# Fitting an antibody to a bacterial alkylhydroperoxidase

This site on a bacterial alkylhydroperoxidase posed a problem of mixed chemistry: hydrophobic side chains lay among charged ones, across helices and an adjoining loop. Covering nonpolar surface is generally favorable, but taking water away from a charge is costly unless a new partner replaces it.

Target sequence: MRYRSFHERLIKAVTTTPGAAPESLRRAVLERTAAVPQPLTRYVDTVARHAYKVTDADVAGLKDAGYSDDAIFEITVAAAVGAAMHRLHRGMAALRGEEPD

Starting antibody Fv: VH: EVQLVESGGGLVQPGGSLRLSCVASGLTSDYYIMSWVRQAPGKGLEWVSAISIFFGLTYYSDSVKGRFTISRDSSMNTLYLQMDSLRVEDTAVYFCARERPRDNPRSFFYYRYIDYWGQGTLVTVSS VL: QSVVTQPPSVSAAPGQKVTISCSGGSFDSDYFIPSWYQQLPGTAPKLLIYDNSKRASGIPDRFSGSKSGTSATLDITGLQTGDEADYYCGTSDPSTGHYVFGGGTKLTVL

Structure prediction before any mutation:
Amino acid sequence: MRYRSFHERLIKAVTTTPGAAPESLRRAVLERTAAVPQPLTRYVDTVARHAYKVTDADVAGLKDAGYSDDAIFEITVAAAVGAAMHRLHRGMAALRGEEPD
Amino acid sequence: EVQLVESGGGLVQPGGSLRLSCVASGLTSDYYIMSWVRQAPGKGLEWVSAISIFFGLTYYSDSVKGRFTISRDSSMNTLYLQMDSLRVEDTAVYFCARERPRDNPRSFFYYRYIDYWGQGTLVTVSS
Amino acid sequence: QSVVTQPPSVSAAPGQKVTISCSGGSFDSDYFIPSWYQQLPGTAPKLLIYDNSKRASGIPDRFSGSKSGTSATLDITGLQTGDEADYYCGTSDPSTGHYVFGGGTKLTVL
């Protein structure tokens, strides 16, 4: 892939930079392969699939569940980056004339 | 045609180490997961470890975490399983496998299935 | 850890139908999307069914899969002696990020 170095740096920044959200949680949200705590599940799904539907009430609900502003930011970034990487993969497959996932 | 060819199996004593290799050919993208699945003699399939090729993230079953390390050499299309601190219960045929992540419209989480399997390499851990 | 359960064995005569079940009772049904694998004696497994009901390339239509909630089935009609094998269901376990297999079902063609 022509952009491998960029991909690797972006993934590393999301998953290994010290932060308020645990690295294991950021990895789960990024790759979408493991469950996250239930309050986060609907939120990260909305960010990944229908980002325009995220509301102030959604964020307030996470704060009420005990997530800090920094944790919510980091989780939001992980969900958005994961969704962007999936869309990039689908776009590159279409350019090559391949079947999408 | 996708082909997965394992090697590196053999006889080793408890506490020893062994490195398995899987040479993959015919793969045309990097959006997949490579994994190791083992089968003890007369027993069922047990998933051991996986690496997400696109994301570079690794996963381990509880039975091998801390003892096994999955890795790959992207320039060679080769997957590795470094097995340290081997136990008798690690005796099995080890299969290399390719997992495909698939979007699930009813869930945040991708689901996965294994679309290609190697033929396996035997690891025997015995005194 | 989530558990996937299969009967240890099933049997039927040639030409008959057999059904193999796969239960993921501890799973949320939206996360339970098992695939089916055939392992002929002395060989590696191969994919039969994915995405609940889609057949892998080259798999004849007498193999079919379905799912209801946290229960899935593999149906084999027109049973042949060459279908004698071990059959596994497998699924992603979102609680761990691992992949989980059922215990396997030995199909005997009598």

All structures and binding effects described here were computed, and none was measured in an experiment. Numbering is sequential along each chain. Antibody residues are marked heavy or light, and all others belong to the target.

## 1. Heavy position 55

With F to Y at heavy position 55, the variant was a stronger predicted binder than the starting design, and the mutation was kept. Both rings sat in CDR-H2 against target I11, L30, E31 and M85. A hydroxyl may suit the polar edge of this hydrophobic patch, but no new hydrogen bond appeared to explain the gain.

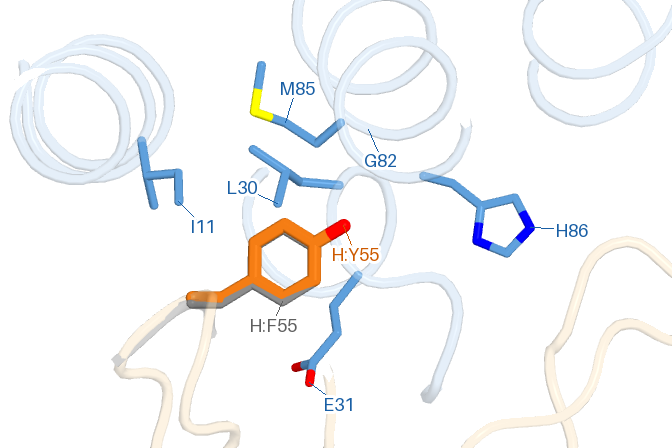
F to Y at heavy position 55, with the old side chain gray, the new one orange, and target residues including I11, L30, E31 and M85 blue. In every panel, a dashed line is a polar contact in that particular model; some don't hold up in repeat predictions, and the text doesn't count them.

## 2. Heavy positions 29 and 110

I'd call S to G at heavy position 29, with Y to K at heavy position 110, a predicted loser for binding. Heavy 29 only grazed the target either way. In CDR-H3, heavy Y110 had held target R32 through packing and hydrogen bonds, whereas lysine made no lasting contact, and the antibody shifted. Repulsion from the arginine was plausible, though neither mutation was tested alone.

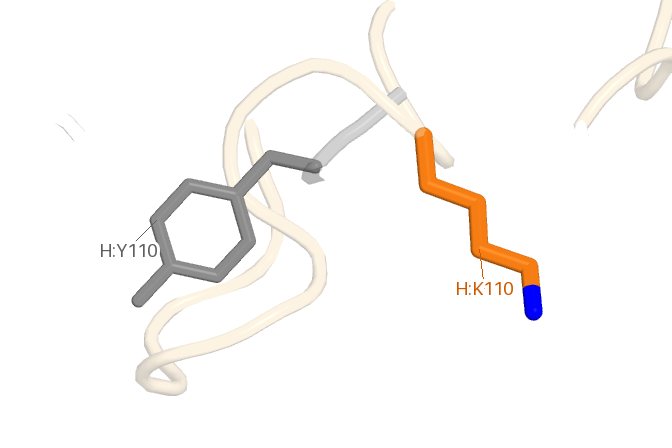
Y to K at heavy position 110, with the old antibody laid onto the new pose.

## 3. Heavy positions 33 and 108

Together, I to F at heavy position 33 and F to Y at heavy position 108 strengthened predicted binding, and both were kept. In CDR-H1, the isoleucine had scarcely reached target E31, while phenylalanine rested against E31 and T33. Heavy Y108 preserved the ring contacts with target V29, R32, V44 and D45 and added a hydrogen bond to the V29 backbone. Either mutation or both could have supplied the gain.

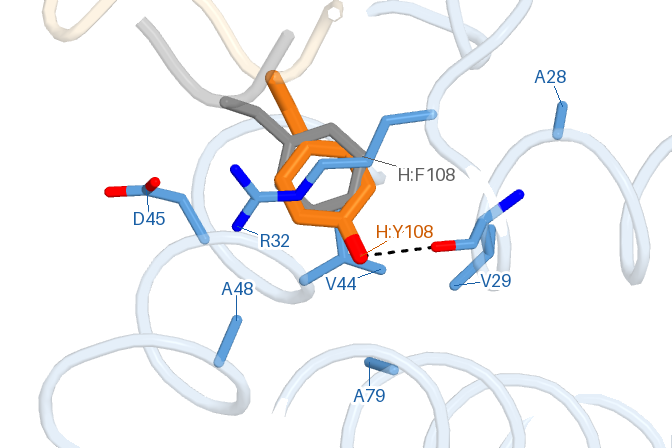
F to Y at heavy position 108, near target V29, R32, V44 and D45.

## 4. Heavy positions 57 and 101

With L to F at heavy position 57 and P to D at heavy position 101, the variant was a stronger predicted binder and became the best design so far. The new CDR-H2 ring kept target R27 and E31 and traded I11 and T15 for L30. Heavy D101 replaced a noncontacting proline and lay near target D101. Since like charges repel, the ring seemed the likelier contributor, though this variant could not separate them.

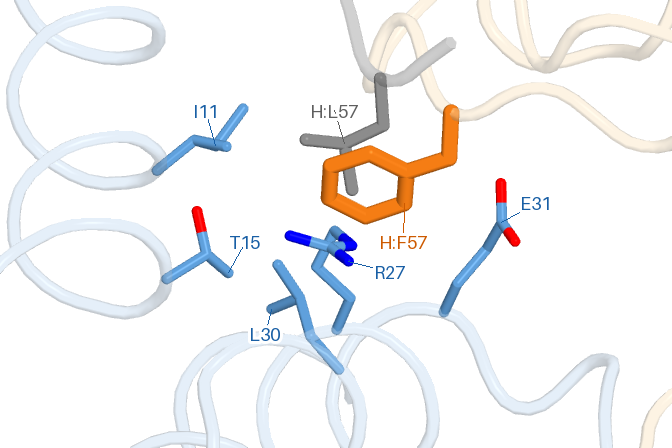
L to F at heavy position 57, near target I11, T15, R27, L30 and E31.

## 5. Heavy position 33 and light position 57

I'd call F to I at heavy position 33, with S to I at light position 57, a loser in predicted binding. Removing the ring gave up its contacts with target E31 and T33, and heavy Y59 also stopped packing against T33. Light 57, in CDR-L2, had no lasting contact in either form.

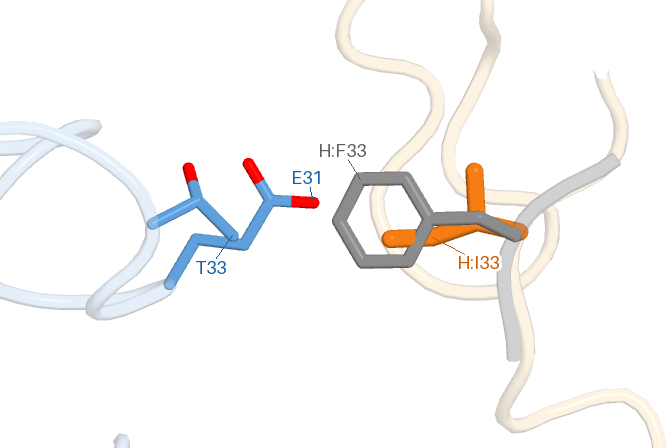
F to I at heavy position 33, beside target E31 and T33.

## 6. Heavy position 58 and light position 57

Combining T to P at heavy position 58 with S to I at light position 57 left predicted binding about unchanged, and neither was kept. Neither position engaged the target before or after. The tolerance of light I57 here suggested that the previous loss came from removing heavy F33.

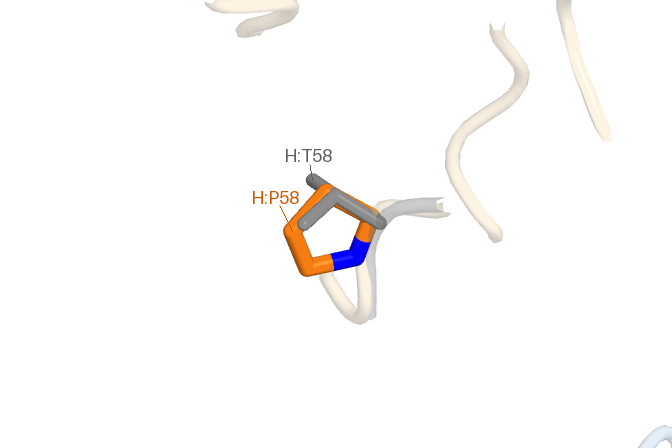
T to P at heavy position 58.

## 7. Heavy position 110

With Y to N at heavy position 110, the variant was predicted to bind about as well as the best design so far and was not adopted. Asparagine lost the packing with target H86 but still lay against R32 and kept the backbone-to-backbone hydrogen bond with it. That hold on R32 may have mattered more than the ring.

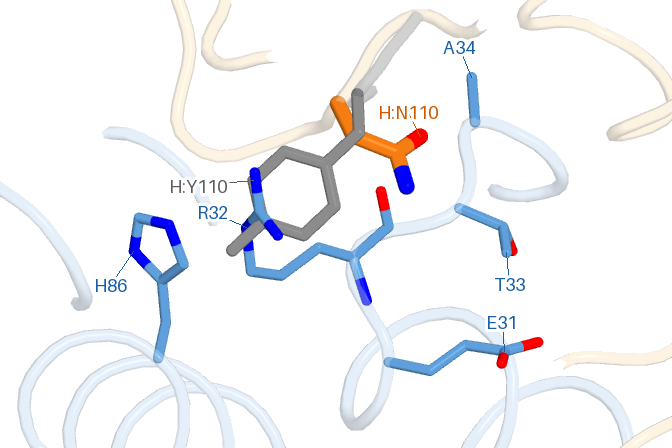
Y to N at heavy position 110, near target R32, T33 and H86.

## 8. Heavy position 103

I'd call D to G at heavy position 103 a predicted loser. This CDR-H3 aspartate had formed salt bridges with target R32 and R49. Glycine made neither, and the backbone hydrogen bond from heavy S107 to R49 also disappeared. The loss probably reflected the missing charge, perhaps compounded by a more flexible loop.

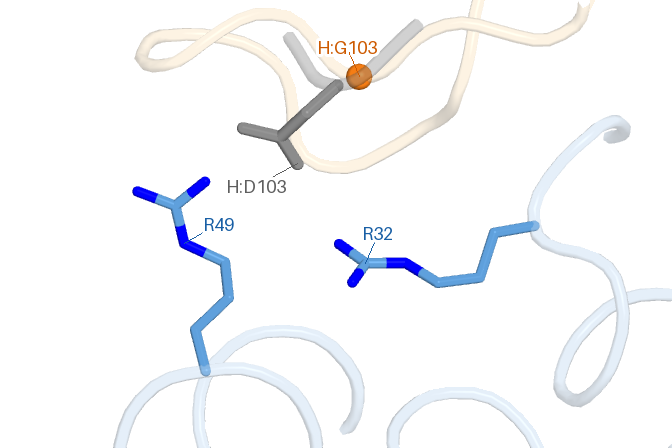
D to G at heavy position 103, beside target R32 and R49.

## 9. Heavy positions 103 and 106

Pairing D to G at heavy position 103 with R to D at heavy position 106 weakened predicted binding. Both salt bridges vanished again, as did backbone hydrogen bonds from heavy N104 and S107 to target R49, although heavy P105 gained one. Heavy D106, replacing a noncontacting arginine, only brushed R49. A nearby negative charge was apparently no substitute for a well-placed one.

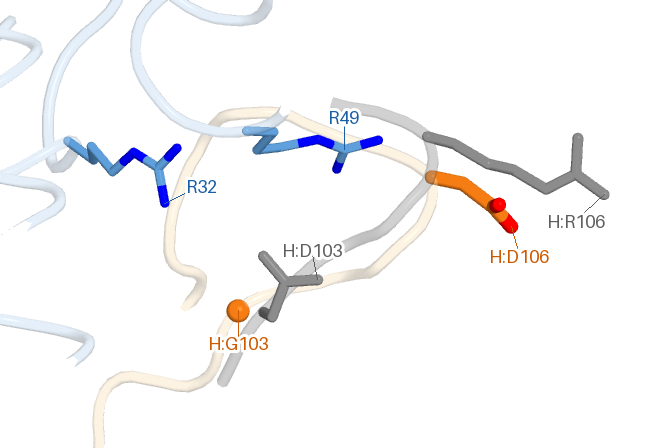
D to G at heavy position 103 and R to D at heavy position 106, with target R32 and R49.

## 10. Heavy positions 55 and 110

With Y to F at heavy position 55 and Y to W at heavy position 110, the variant was about equally effective in predicted binding and was not kept. Heavy F55 retained target I11, L30 and E31 and added M85. Tryptophan preserved the backbone bond to target R32 and the packing with R32 and H86. It might have offset the expected cost of reversing the first mutation, but the contacts did not settle this.

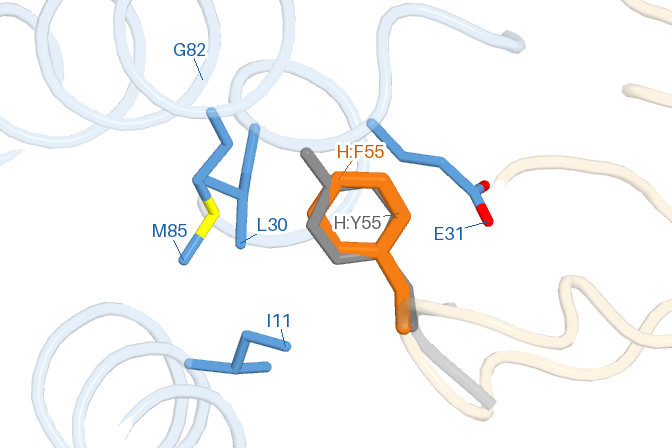
Y to F at heavy position 55, near target I11, L30, E31 and M85.

## 11. Heavy position 55 and light position 95

I'd call Y to E at heavy position 55, with S to A at light position 95, a predicted loser by a wide margin. Glutamate lost the ring's contacts with target I11, L30 and E31, and the antibody shifted. Light 95 stayed peripheral, near target A35. A carboxylate facing hydrophobic residues and another glutamate was the likelier cause, though it was not isolated.

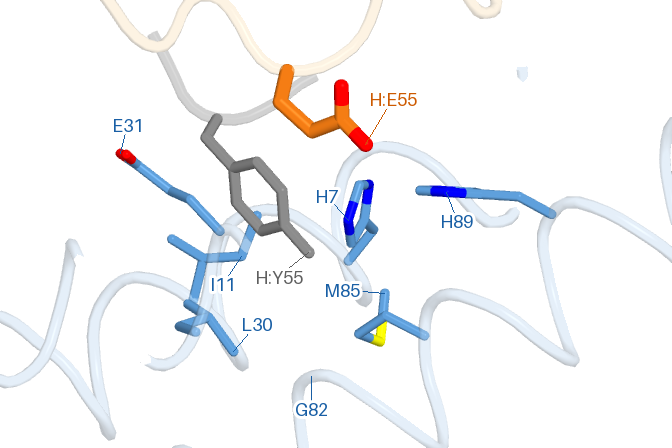
Y to E at heavy position 55, with target I11, L30, E31 and M85.

## 12. Heavy positions 31 and 108

Together, Y to E at heavy position 31 and Y to R at heavy position 108 greatly weakened predicted binding. Heavy Y31 had covered target M85, H86 and H89, while heavy Y108 had lain against V29, R32, V44 and D45. With both rings replaced by charges, the antibody could not be placed reliably, so the new contacts and each mutation's share remained unknown.

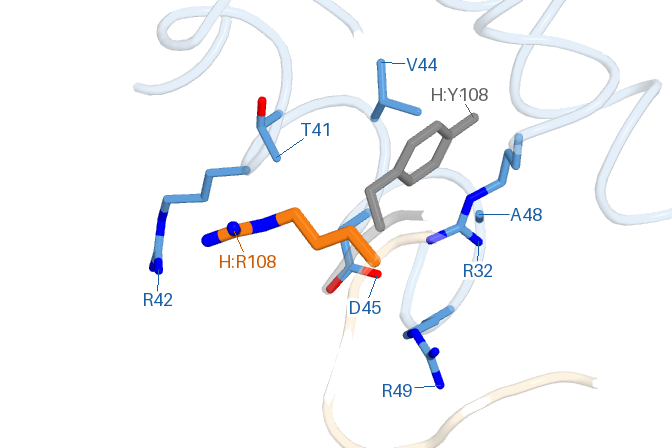
Y to R at heavy position 108, with target R32, V44, D45 and R49.

## 13. Light position 34

With P to A at light position 34, the variant was a weaker predicted binder than the best design so far. Neither CDR-L1 residue made a lasting target contact. Heavy F109 lost target V36 while other contacts formed, leaving no clear explanation. The proline may have supported the shape of nearby loops.

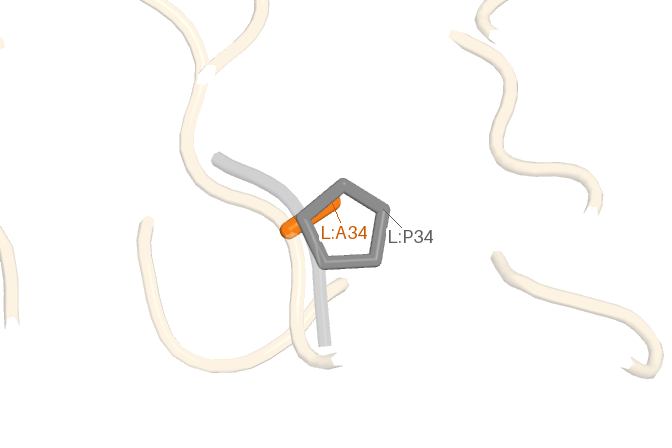
P to A at light position 34.

## 14. Heavy position 55

I'd call Y to V at heavy position 55 a severe loser for predicted binding. Valine still touched target I11, L30 and E31, but heavy F57 lost L30 and heavy Y31 lost M85. A short, branched side chain probably could not fill this space as a ring did, even with the same neighbors.

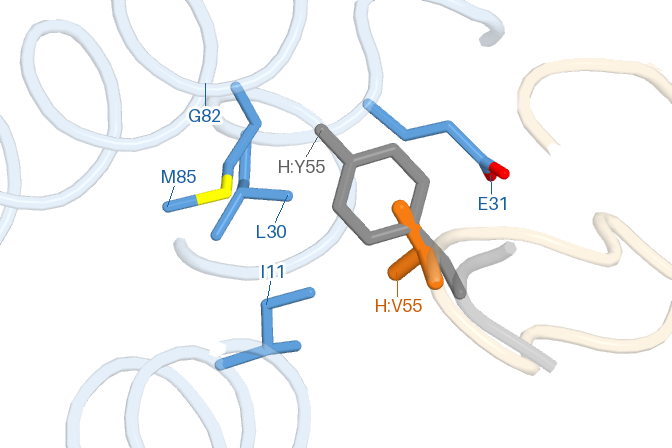
Y to V at heavy position 55, near target I11, L30, E31 and M85.

## 15. Heavy position 57

The mutation F to L at heavy position 57 sharply weakened predicted binding. Leucine kept target R27 and E31 but no longer reached L30. This reversal isolated the value of heavy F57, whose broad ring probably covered the helix more fully.

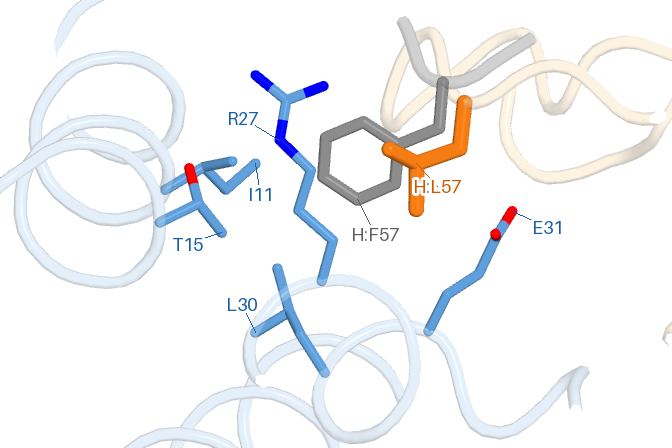
F to L at heavy position 57, near target R27, L30 and E31.

## 16. Heavy positions 57 and 110

With F to Y at heavy position 57 and Y to N at heavy position 110, the variant was a weaker predicted binder. Heavy N110 again held target R32, while heavy Y57 kept R27 and E31 but lost L30. Because the asparagine alone had been neutral, the added hydroxyl was the likelier problem.

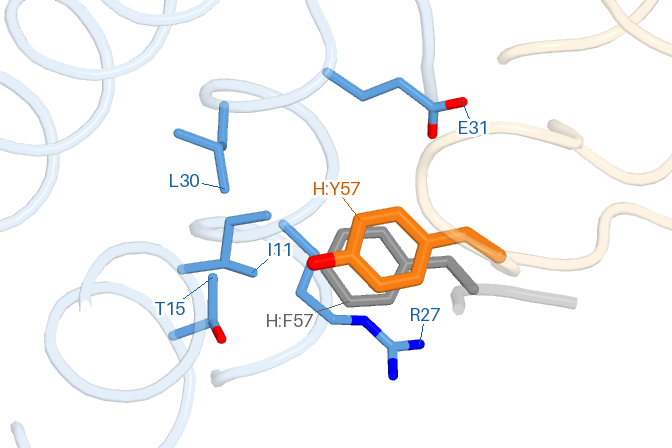
F to Y at heavy position 57, near target R27, L30 and E31.

## What the predictions favored

The best design was variant 4, with far better predicted binding than the start and a moderately confident interface. Its mutations were all in the heavy chain: I to F at position 33, F to Y at 55, L to F at 57, P to D at 101 and F to Y at 108.

Final design: VH: EVQLVESGGGLVQPGGSLRLSCVASGLTSDYYFMSWVRQAPGKGLEWVSAISIFYGFTYYSDSVKGRFTISRDSSMNTLYLQMDSLRVEDTAVYFCARERDRDNPRSYFYYRYIDYWGQGTLVTVSS VL: QSVVTQPPSVSAAPGQKVTISCSGGSFDSDYFIPSWYQQLPGTAPKLLIYDNSKRASGIPDRFSGSKSGTSATLDITGLQTGDEADYYCGTSDPSTGHYVFGGGTKLTVL

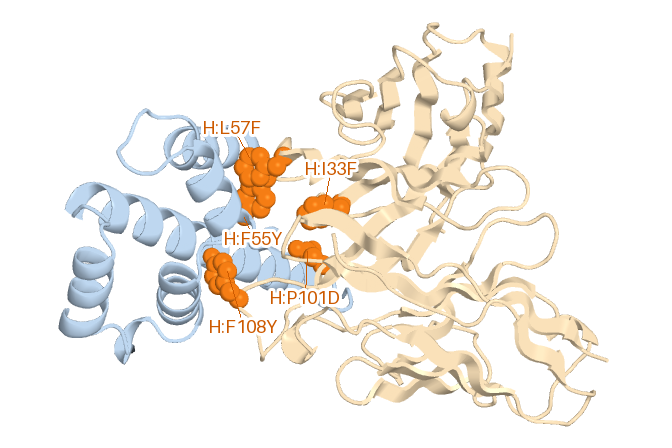
The whole complex, with the target pale blue, the antibody pale orange and the mutated side chains as orange spheres.

The predictions favored aromatic rings over the patch around target L30 and E31: tyrosine, or secondarily phenylalanine, at heavy 55, phenylalanine at heavy 57, and probably phenylalanine at heavy 33. They also favored keeping the tyrosines at heavy 31 and 108, although these were replaced by charges only as a pair. Target R32 and R49 were best served by aspartate at heavy 103, while heavy 110 tolerated different side chains where the backbone bond to R32 survived.

The predictions argued against aliphatic replacements at heavy 55 and 57, removing the charge at heavy 103, and replacing light P34 with alanine. Less directly, they disfavored a hydroxyl at heavy 57 and charges in place of the interface rings.